# Mutating a minibinder against the relaxosome protein TraM

The target was the relaxosome protein TraM from Enterobacterales.

Target sequence: MGRLNIYVKQKIESEIRDIVQAEIQKGAATNEMTISSMCNELLRLGLMVYKAQDEDGSAFDVLEFRRDLIKKAAASREAGVLITAMMSEVYERVCGNTDRGEIDEVINKNLSAIYNAESTAEQAHFVADDGE

Starting binder sequence: DRMLEKFREASEYIDKILSLAAEMKRELLEKGINDKNKILEAIEFFSLFSIRANEIANAALSGEFDASTAEEYYDELEERAEKIIA

Co-folded model of the target and the binder:
């Protein structure tokens, strides 16, 4: 983590502050949605666009691929949850109701891991800055 | 590193992982799995494939995609799938 000292034009500063307030009102966690975390995300997006200038793709192509990756990640999580539910039904047909403690624990562990993958994906897009 | 090329590579590995998981699901349904331990291993495989797909996507989106790591994830999943089906 590095520190940058920059002067931000008043209009840009106001817009960033408005965005942060709007996201908090929508339910964003106040320790994850800060001026610093919003600036980091905007700089990351700007760097994405800037780096795409030298490719035959446009900035729209980069943003489109980014959207597709997010969509595929979400689809993968949904598939994981659905197939886990299917395998739970297979377990019941094969093993009956014996060892319910064991299968319930395995299912809960694996569903938690899938949900934690979602949290990781969200952090990849919007890094909260805890202490500058 | 070119960001668009990294997104393309990440997307291709995710597609491979999704295809592997879809094939695994189809084989388990067609063969009729009847072993408790293989069922538990399959549950872990299906959570793992989704976790690895998300890790690849997150790495690409944060500018940290590494094709070697993605290949290791795919190889891990392929090996697990072969052991469950075998």
């Amino acid at each position: 983590m590095g520190r940058l000292n920059i002067y931000v034009k008043q209009k840009i500063e106001s817009e960033i502050r408005d965005i942060v307030q709007a996201e908090i009102q929508k339910g964003a966690a106040t320790n994850e949605m800060t001026i610093s975390s919003m600036c980091n995300e905007l700089l990351r997006l700007g760097l994405m666009v800037y780096k795409a200038q030298d490719e035959d793709g446009s900035a729209f192509d980069v943003l489109e691929f980014r959207r597709d990756l997010i969509k595929k990640a979400a689809a993968s999580r949904e598939a994981g949850v659905l197939i886990t539910a299917m395998m739970s039904e297979v377990y019941e047909r094969v093993c009956g109701n014996t060892d319910r403690g064991e299968i319930d624990e395995v299912i809960n562990k694996n569903l938690s891991a899938i949900y934690n993958a979602e949290s990781t994906a969200e952090q990849a897009h919007f890094v909260a800055d805890d202490g500058e | 590193d070119r960001m668009l090329e990294k997104f393309r590579e990440a997307s291709e590995y995710i597609d491979k992982i999704l295809s592997l998981a879809a094939e695994m699901k189809r084989e388990l349904l067609e063969k009729g799995i009847n072993d408790k331990n293989k069922i538990l291993e399959a549950i872990e495989f299906f959570s793992l494939f989704s976790i690895r797909a998300n890790e690849i996507a997150n790495a690409a989106l944060s500018g940290e995609f590494d094709a070697s790591t993605a290949e290791e994830y795919y190889d891990e999943l392929e090996e697990r799938a072969e052991k469950i089906i075998a």

Every structure and effect described here was computed rather than measured, with each outcome resting on how a model rated the predicted interface.

## L40->F and S62->D

The binder mutations L40->F and S62->D, both in helix 2, were predicted to be tolerated. L40 lay against the target's Y91 and V106, and the larger phenylalanine also reached E102 and I103. S62 had no lasting contact, whereas aspartate formed a salt bridge with the target's R44. The added contacts brought no net benefit, so the starting design remained the best design so far.

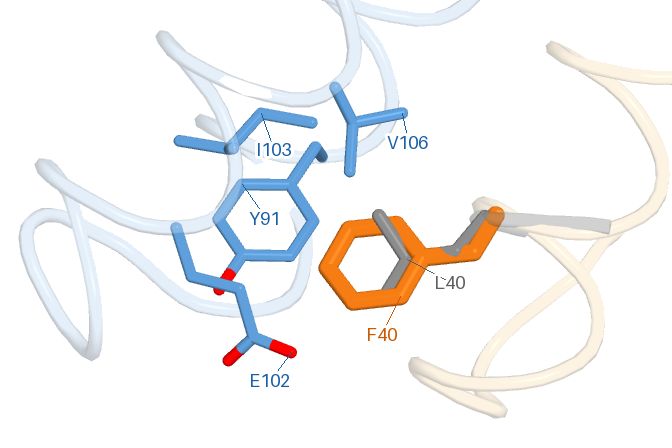
L40->F beside the target's Y91, E102, I103 and V106, with the old side chain gray, the new one orange and target residues blue. In every panel, a dashed line is a polar contact in that particular model; a bond that most other predictions lack is treated as absent in the text.

## I43->E and I51->N

Pairing I43->E with I51->N gave a large predicted loss, and the model could no longer place the binder reliably. In helix 2, I43 had rested against the target's M87, V106 and N110, and I51 against A113. Polar groups in these largely nonpolar surroundings probably shed water without finding good partners, though either mutation could have been responsible.

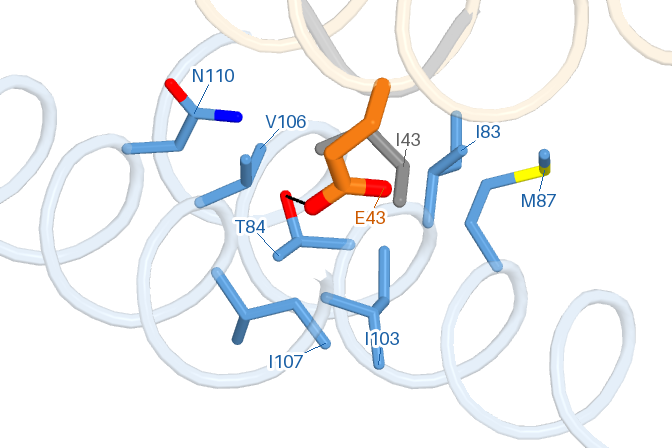
I43->E among target residues including M87, V106 and N110.

## R8->G and K25->E

R8->G and K25->E, in helix 1, were predicted to be severely damaging. Position 8 only grazed the target's F65 before and after, and E25 met the target's I83 and M86 just as lysine had. The contacts therefore did not explain the loss. Glycine may have loosened the helix, or the charge reversal may have been unfavorable.

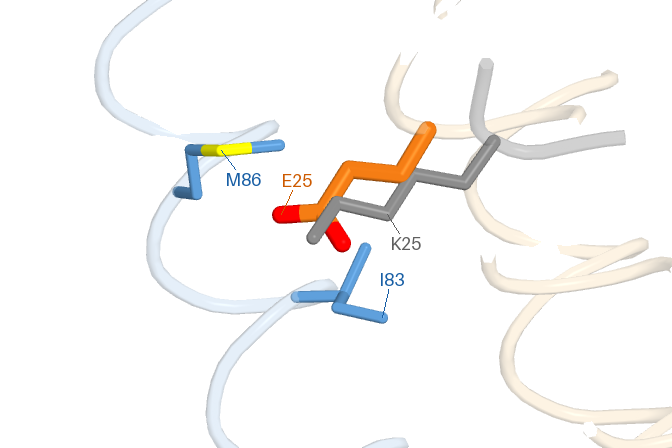
K25->E next to the target's I83 and M86.

## M3->L and F7->Q

A loss was predicted for M3->L with F7->Q, near the start of helix 1. M3 had touched the target's M48 and made a backbone hydrogen bond to E55, while leucine merely brushed V62. F7 had nestled among the target's M48, V62, F65, R66 and L69, of which glutamine kept only L69. Poorer coverage of this mostly hydrophobic patch was a plausible cause.

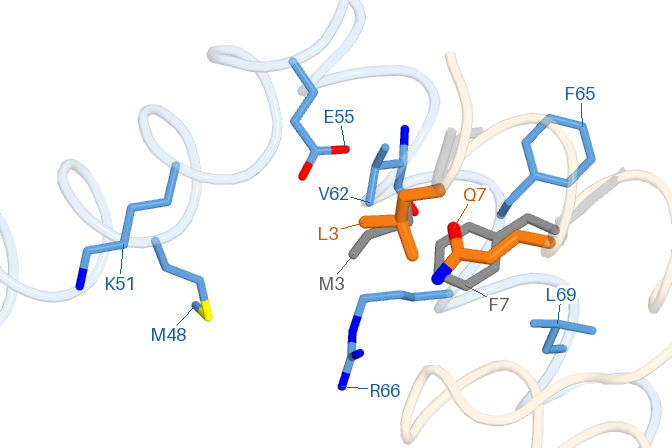
F7->Q and M3->L with target residues including M48, E55, V62, F65 and L69.

## K36->R and S50->E

The design with K36->R and S50->E, both in helix 2, also came out as a predicted loss. K36 lay along the target's Y91 and C95 and formed salt bridges with D99 and E102. Arginine added a hydrogen bond to Y91 but gave up D99.

E50 kept serine's contact with the target's S76, reached G80 and paired with R77. Nearby, however, the binder's S47 no longer leaned against the target's N110 and I114, suggesting that the long glutamate disturbed a close fit.

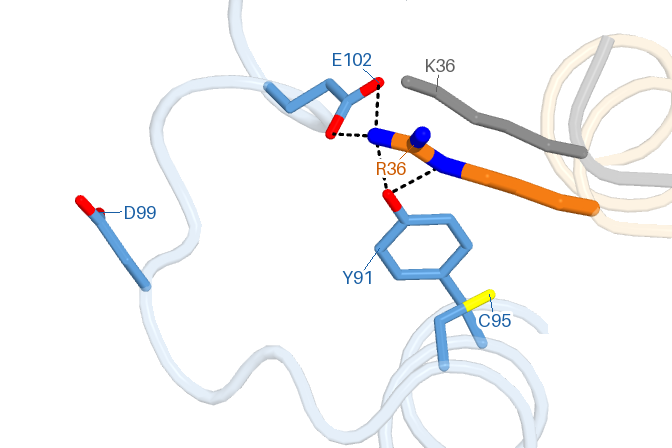
K36->R with the target's Y91, C95, D99 and E102.

## D35->T and N58->Q

D35->T, in the loop before helix 2, and N58->Q, within that helix, were predicted to be damaging. Threonine picked up a faint contact with the target's V94, and position 58 traded a glancing touch on A117 for others on T120 and A121. Elsewhere, the binder's L29, K36 and L40 lost contact with the target's M86, C95 and Y91, respectively. Aspartate often caps the start of a helix, but so does threonine, and the cause remained unclear.

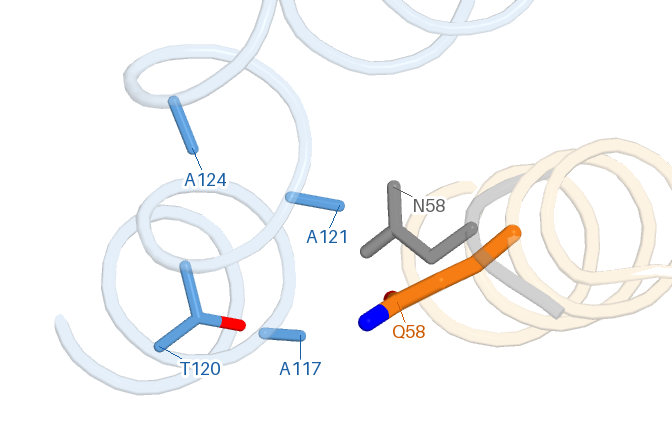
N58->Q near the target's A117, T120, A121 and A124.

## D1->S and F7->L

D1->S with F7->L was predicted to be advantageous, and this became the best design so far. At the binder's N-terminus, D1 had no persistent partner, whereas serine touched the target's E55 and made a backbone hydrogen bond to D56. Removing a negative charge beside these acidic residues may have helped.

L7 retained the target's V62, F65 and R66 while releasing M48 and L69, so an aromatic ring appeared unnecessary there. The binder's L61 also gained a backbone hydrogen bond to the target's R66. Both mutations were carried forward, with their separate contributions unknown.

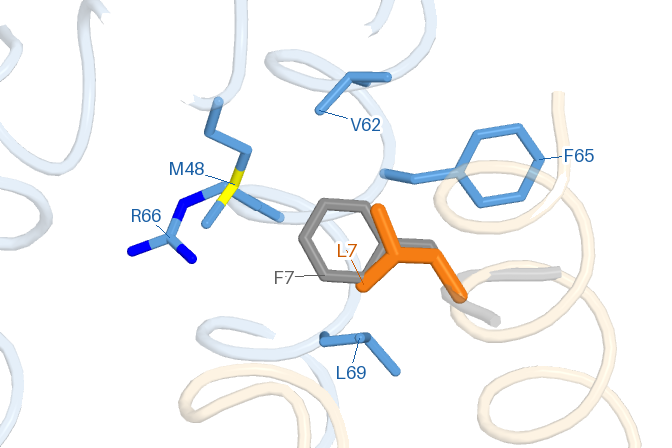
F7->L among the target's M48, V62, F65, R66 and L69.

## A10->I and A57->Y

Combining A10->I in helix 1 with A57->Y in helix 2 produced a heavy predicted loss and left no trustworthy binding arrangement. Both alanines had just reached the target's L69, and A57 also skimmed A73. Such light contact need not mean spare room, and one or both of the bulkier side chains probably crowded the helices.

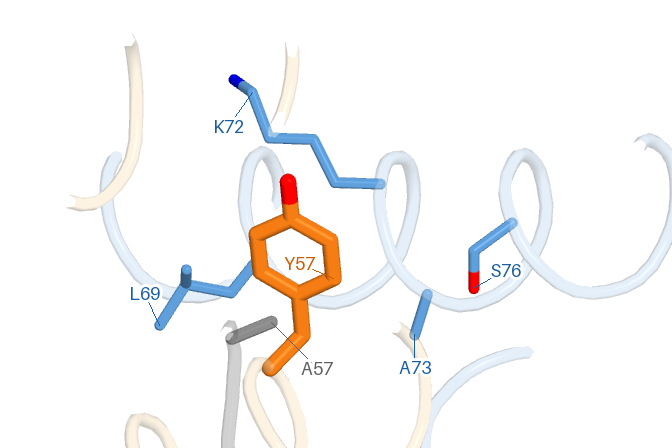
A57->Y facing the target's L69, K72, A73 and S76.

## K36->A and F46->Y

The helix 2 mutations K36->A and F46->Y were predicted to be highly damaging. Alanine kept contact with the target's Y91 but lost C95 and the salt bridges to D99 and E102. Tyrosine stayed against the target's I83 but, unlike phenylalanine, missed M87. The missing charge and the hydroxyl added to a nonpolar site were both reasonable suspects.

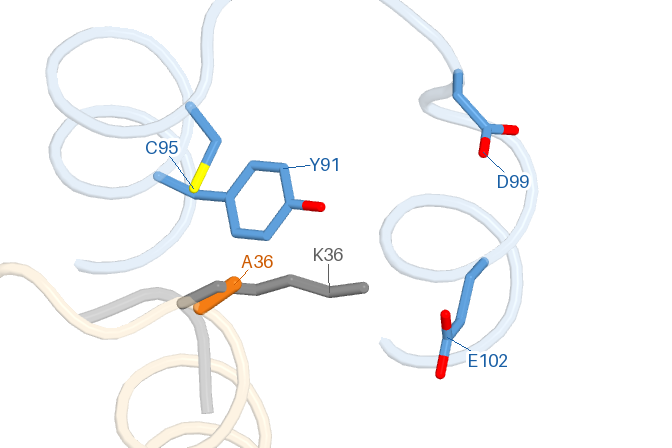
K36->A opposite the target's Y91, C95, D99 and E102.

## L7->K and D15->S

In helix 1, L7->K together with D15->S led to a predicted loss. Lysine touched the target's F65 and L69 but abandoned V62 and R66. Serine reduced D15's salt bridge with the target's K72 to a hydrogen bond. Taken with the glutamine and leucine designs, this suggested that position 7 preferred a hydrophobic residue, although the weaker pairing with K72 could also have mattered.

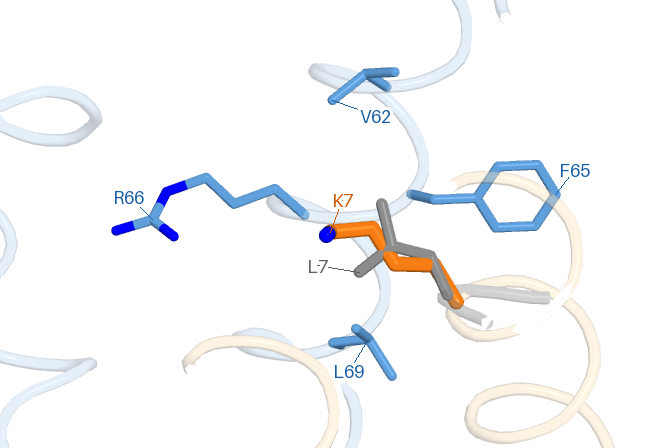
L7->K beside the target's V62, F65, R66 and L69.

## K25->H and L28->Y

A steep loss was predicted for K25->H and L28->Y, late in helix 1. Histidine held the target's I83 but lost M86, while tyrosine made fuller contact with M87 than leucine had. In helix 2, the binder's L40 and L61 came away from the target's V106 and I70. The rings may have shifted the binder, with lysine's flexible chain better suited to lying across the target's surface.

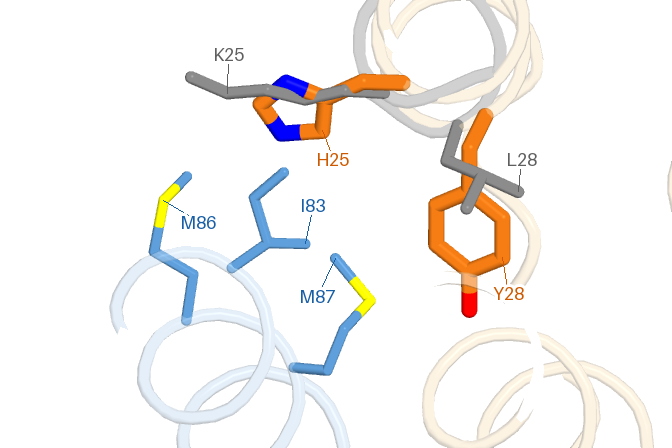
K25->H and L28->Y with the target's I83, M86 and M87.

## K36->Y and I51->S

K36->Y plus I51->S, in helix 2, was predicted to be very damaging, and the binder's placement became uncertain. Tyrosine could not reproduce lysine's salt bridges to the target's D99 and E102, and serine removed most of the nonpolar side chain that had covered A113. Every replacement at either position had accompanied a loss, though always alongside another mutation.

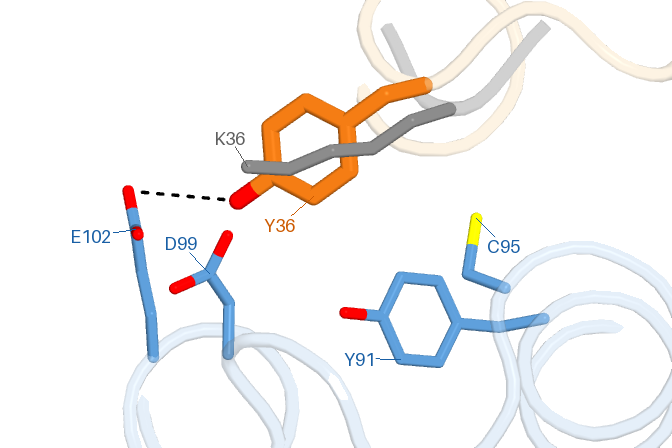
K36->Y near the target's Y91, C95, D99 and E102.

## R2->K and S50->G

R2->K in helix 1 and S50->G in helix 2 brought a large predicted loss. R2's backbone hydrogen bond to the target's E55 disappeared, and glycine hardly reached S76, against which serine had rested. Glycine could have both left a gap and weakened the helix. Together with the glutamate design, this hinted that position 50 needed a small side chain.

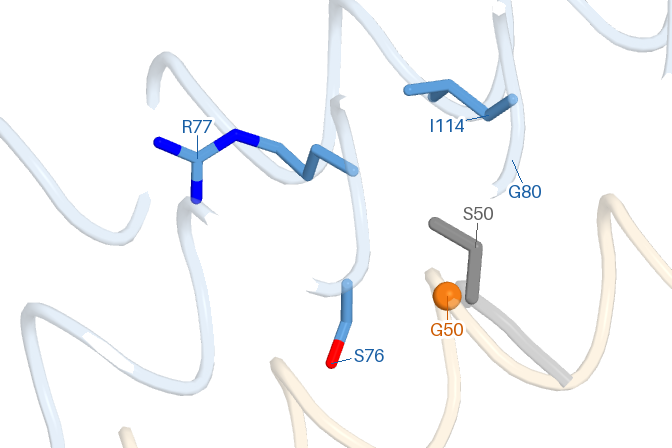
S50->G facing the target's S76, R77, G80 and I114.

## I39->V and E44->I

The prediction for I39->V with E44->I, both in helix 2, was a severe loss. I39 had fitted among the target's M87, V90, Y91 and V94, but valine, just one carbon smaller, retained only Y91. Position 44 skimmed the target's N110 with either side chain. An underfilled hydrophobic patch was the more visible explanation, although exchanging a charge for a poorly buried isoleucine may have contributed.

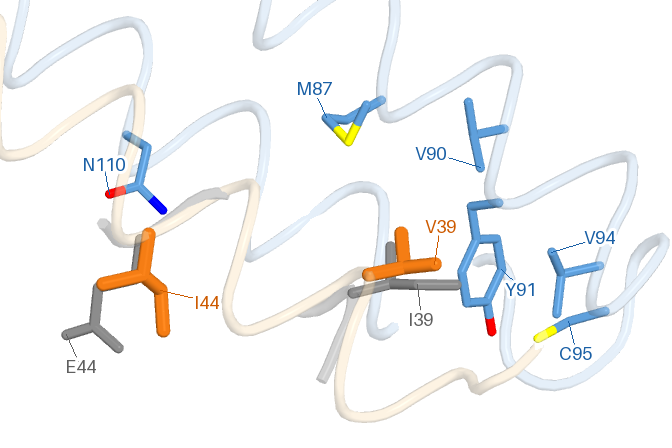
I39->V and E44->I with target residues including M87, V90, Y91, V94 and N110.

## L18->Q and F46->Q

L18->Q in helix 1 and F46->Q in helix 2 were predicted to be damaging. Where leucine had lightly touched the target's S76, Q18 made hydrogen bonds to S76 and the backbone of K72. Q46 contacted the target's G80 and I83 but, like tyrosine earlier, lost M87. The binder's S47 and I51 also parted from the target's I114 and A113. The new hydrogen bonds apparently did not repay the lost nonpolar contact.

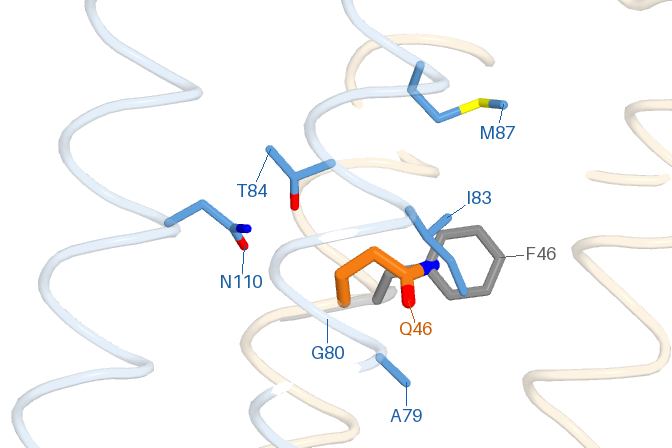
F46->Q among target residues including G80, I83 and M87.

## S47->A and S50->A

S47->A and S50->A, about a turn apart in helix 2, yielded a predicted gain. A47 gave up serine's hydrogen bond to the target's N110 but stayed against N110 and I114, and A50 kept the contact with S76. Farther along, the binder's N58 gained the target's T120, while L61 lost I70.

The contacts offered little explanation. Alanine favors helices more than serine or glycine and is easier to bury than serine or glutamate, which would fit every variant at position 50. Both mutations were kept, making this the best design so far.

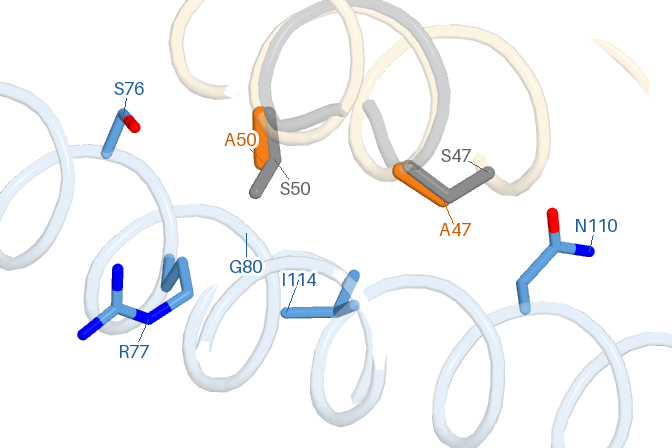
S47->A and S50->A with the target's S76, R77, G80, N110 and I114.

## R8->K and Y74->L

R8->K with Y74->L was predicted to be tolerated, leaving the best design so far unchanged. In helix 1, lysine lay against the target's F65 as arginine had. Position 74, in helix 3, had no consistent target contact either way. Unlike the earlier glycine, lysine preserved the charge and long chain at position 8, which may explain why it was accepted.

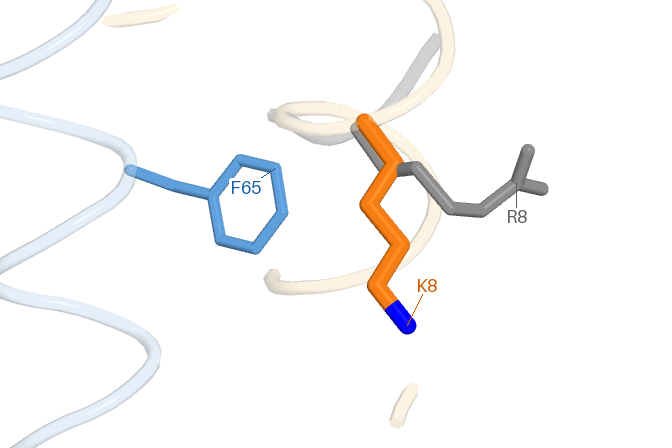
R8->K against the target's F65.

## A53->T and N54->Q

The neighboring helix 2 mutations A53->T and N54->Q were predicted to be damaging. Threonine turned a marginal contact with the target's S76 into a closer one with a hydrogen bond. N54 had hydrogen-bonded to the target's S76, R77 and A73 backbone, and the longer glutamine lost all of these bonds while touching A73, A117 and E118. Asparagine's length probably suited that network. In helix 1, L18 also lost the target's S76, and K25 lost I83 and M86.

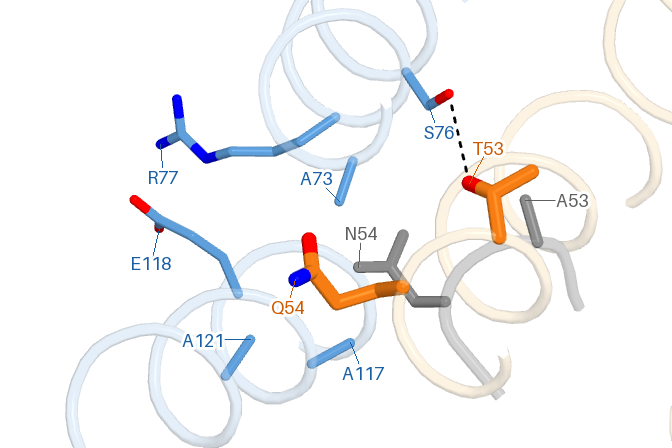
N54->Q and A53->T with target residues including A73, S76, R77, A117 and E118.

## F49->V and A53->T

F49->V with A53->T, again in helix 2, resulted in a predicted loss. Valine lost phenylalanine's contact with the target's S76, while threonine pressed against that residue more closely than alanine had. The binder's L18 and K25 lost the same partners as in the previous design. This repetition suggested that T53 pushed helix 1 away from the target, although it was never tested alone.

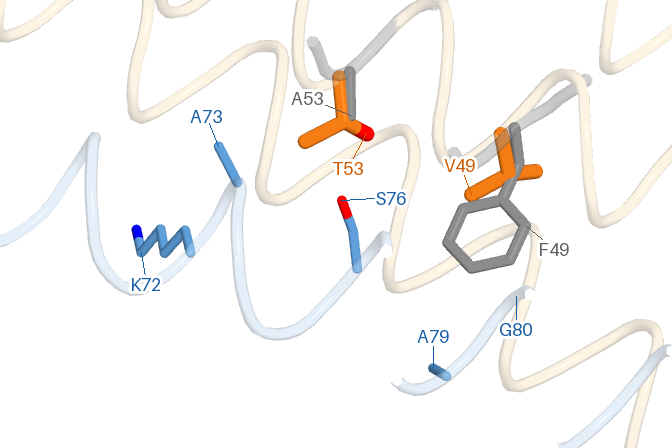
F49->V and A53->T near the target's K72, A73, S76, A79 and G80.

## What the predictions favored for TraM

The best design overall carried D1->S, F7->L, S47->A and S50->A. It showed a large predicted gain over the start and had a confidently modelled interface.

Final binder sequence: SRMLEKLREASEYIDKILSLAAEMKRELLEKGINDKNKILEAIEFFALFAIRANEIANAALSGEFDASTAEEYYDELEERAEKIIA

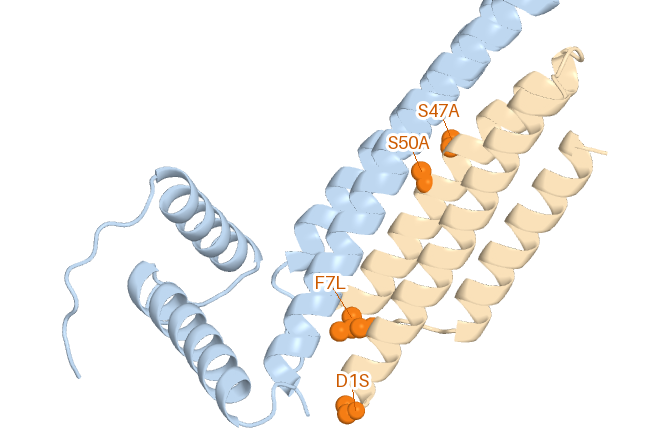
The whole final complex, with the target pale blue, the binder pale orange and side chains that differ from the start as orange spheres.

Binder helices 1 and 2 carried the interface. Because mutations came in pairs, preferences at single positions were inferences. The predictions favored hydrophobic residues at several sites: L7 against the target's V62 and F65, I39 against V90, Y91 and V94, I43 against M87 and V106, F46 against I83, and I51 against A113.

Polar residues appeared useful where their charge and reach matched a partner. The binder's K36 paired with the target's D99 and E102, D15 with K72 and E44 with K109, while N54 hydrogen-bonded to A73, S76 and R77. Lysine also seemed to suit position 25, lying across the target's I83 and M86.

Where the helices approached closely, the predictions favored alanine, at binder positions 47 and 50 and probably at 10, 53 and 57. They argued against adding bulk at those sites, putting glycine into the helices, and shrinking the hydrophobic anchors too far or making them polar, even when the design gained a hydrogen bond elsewhere.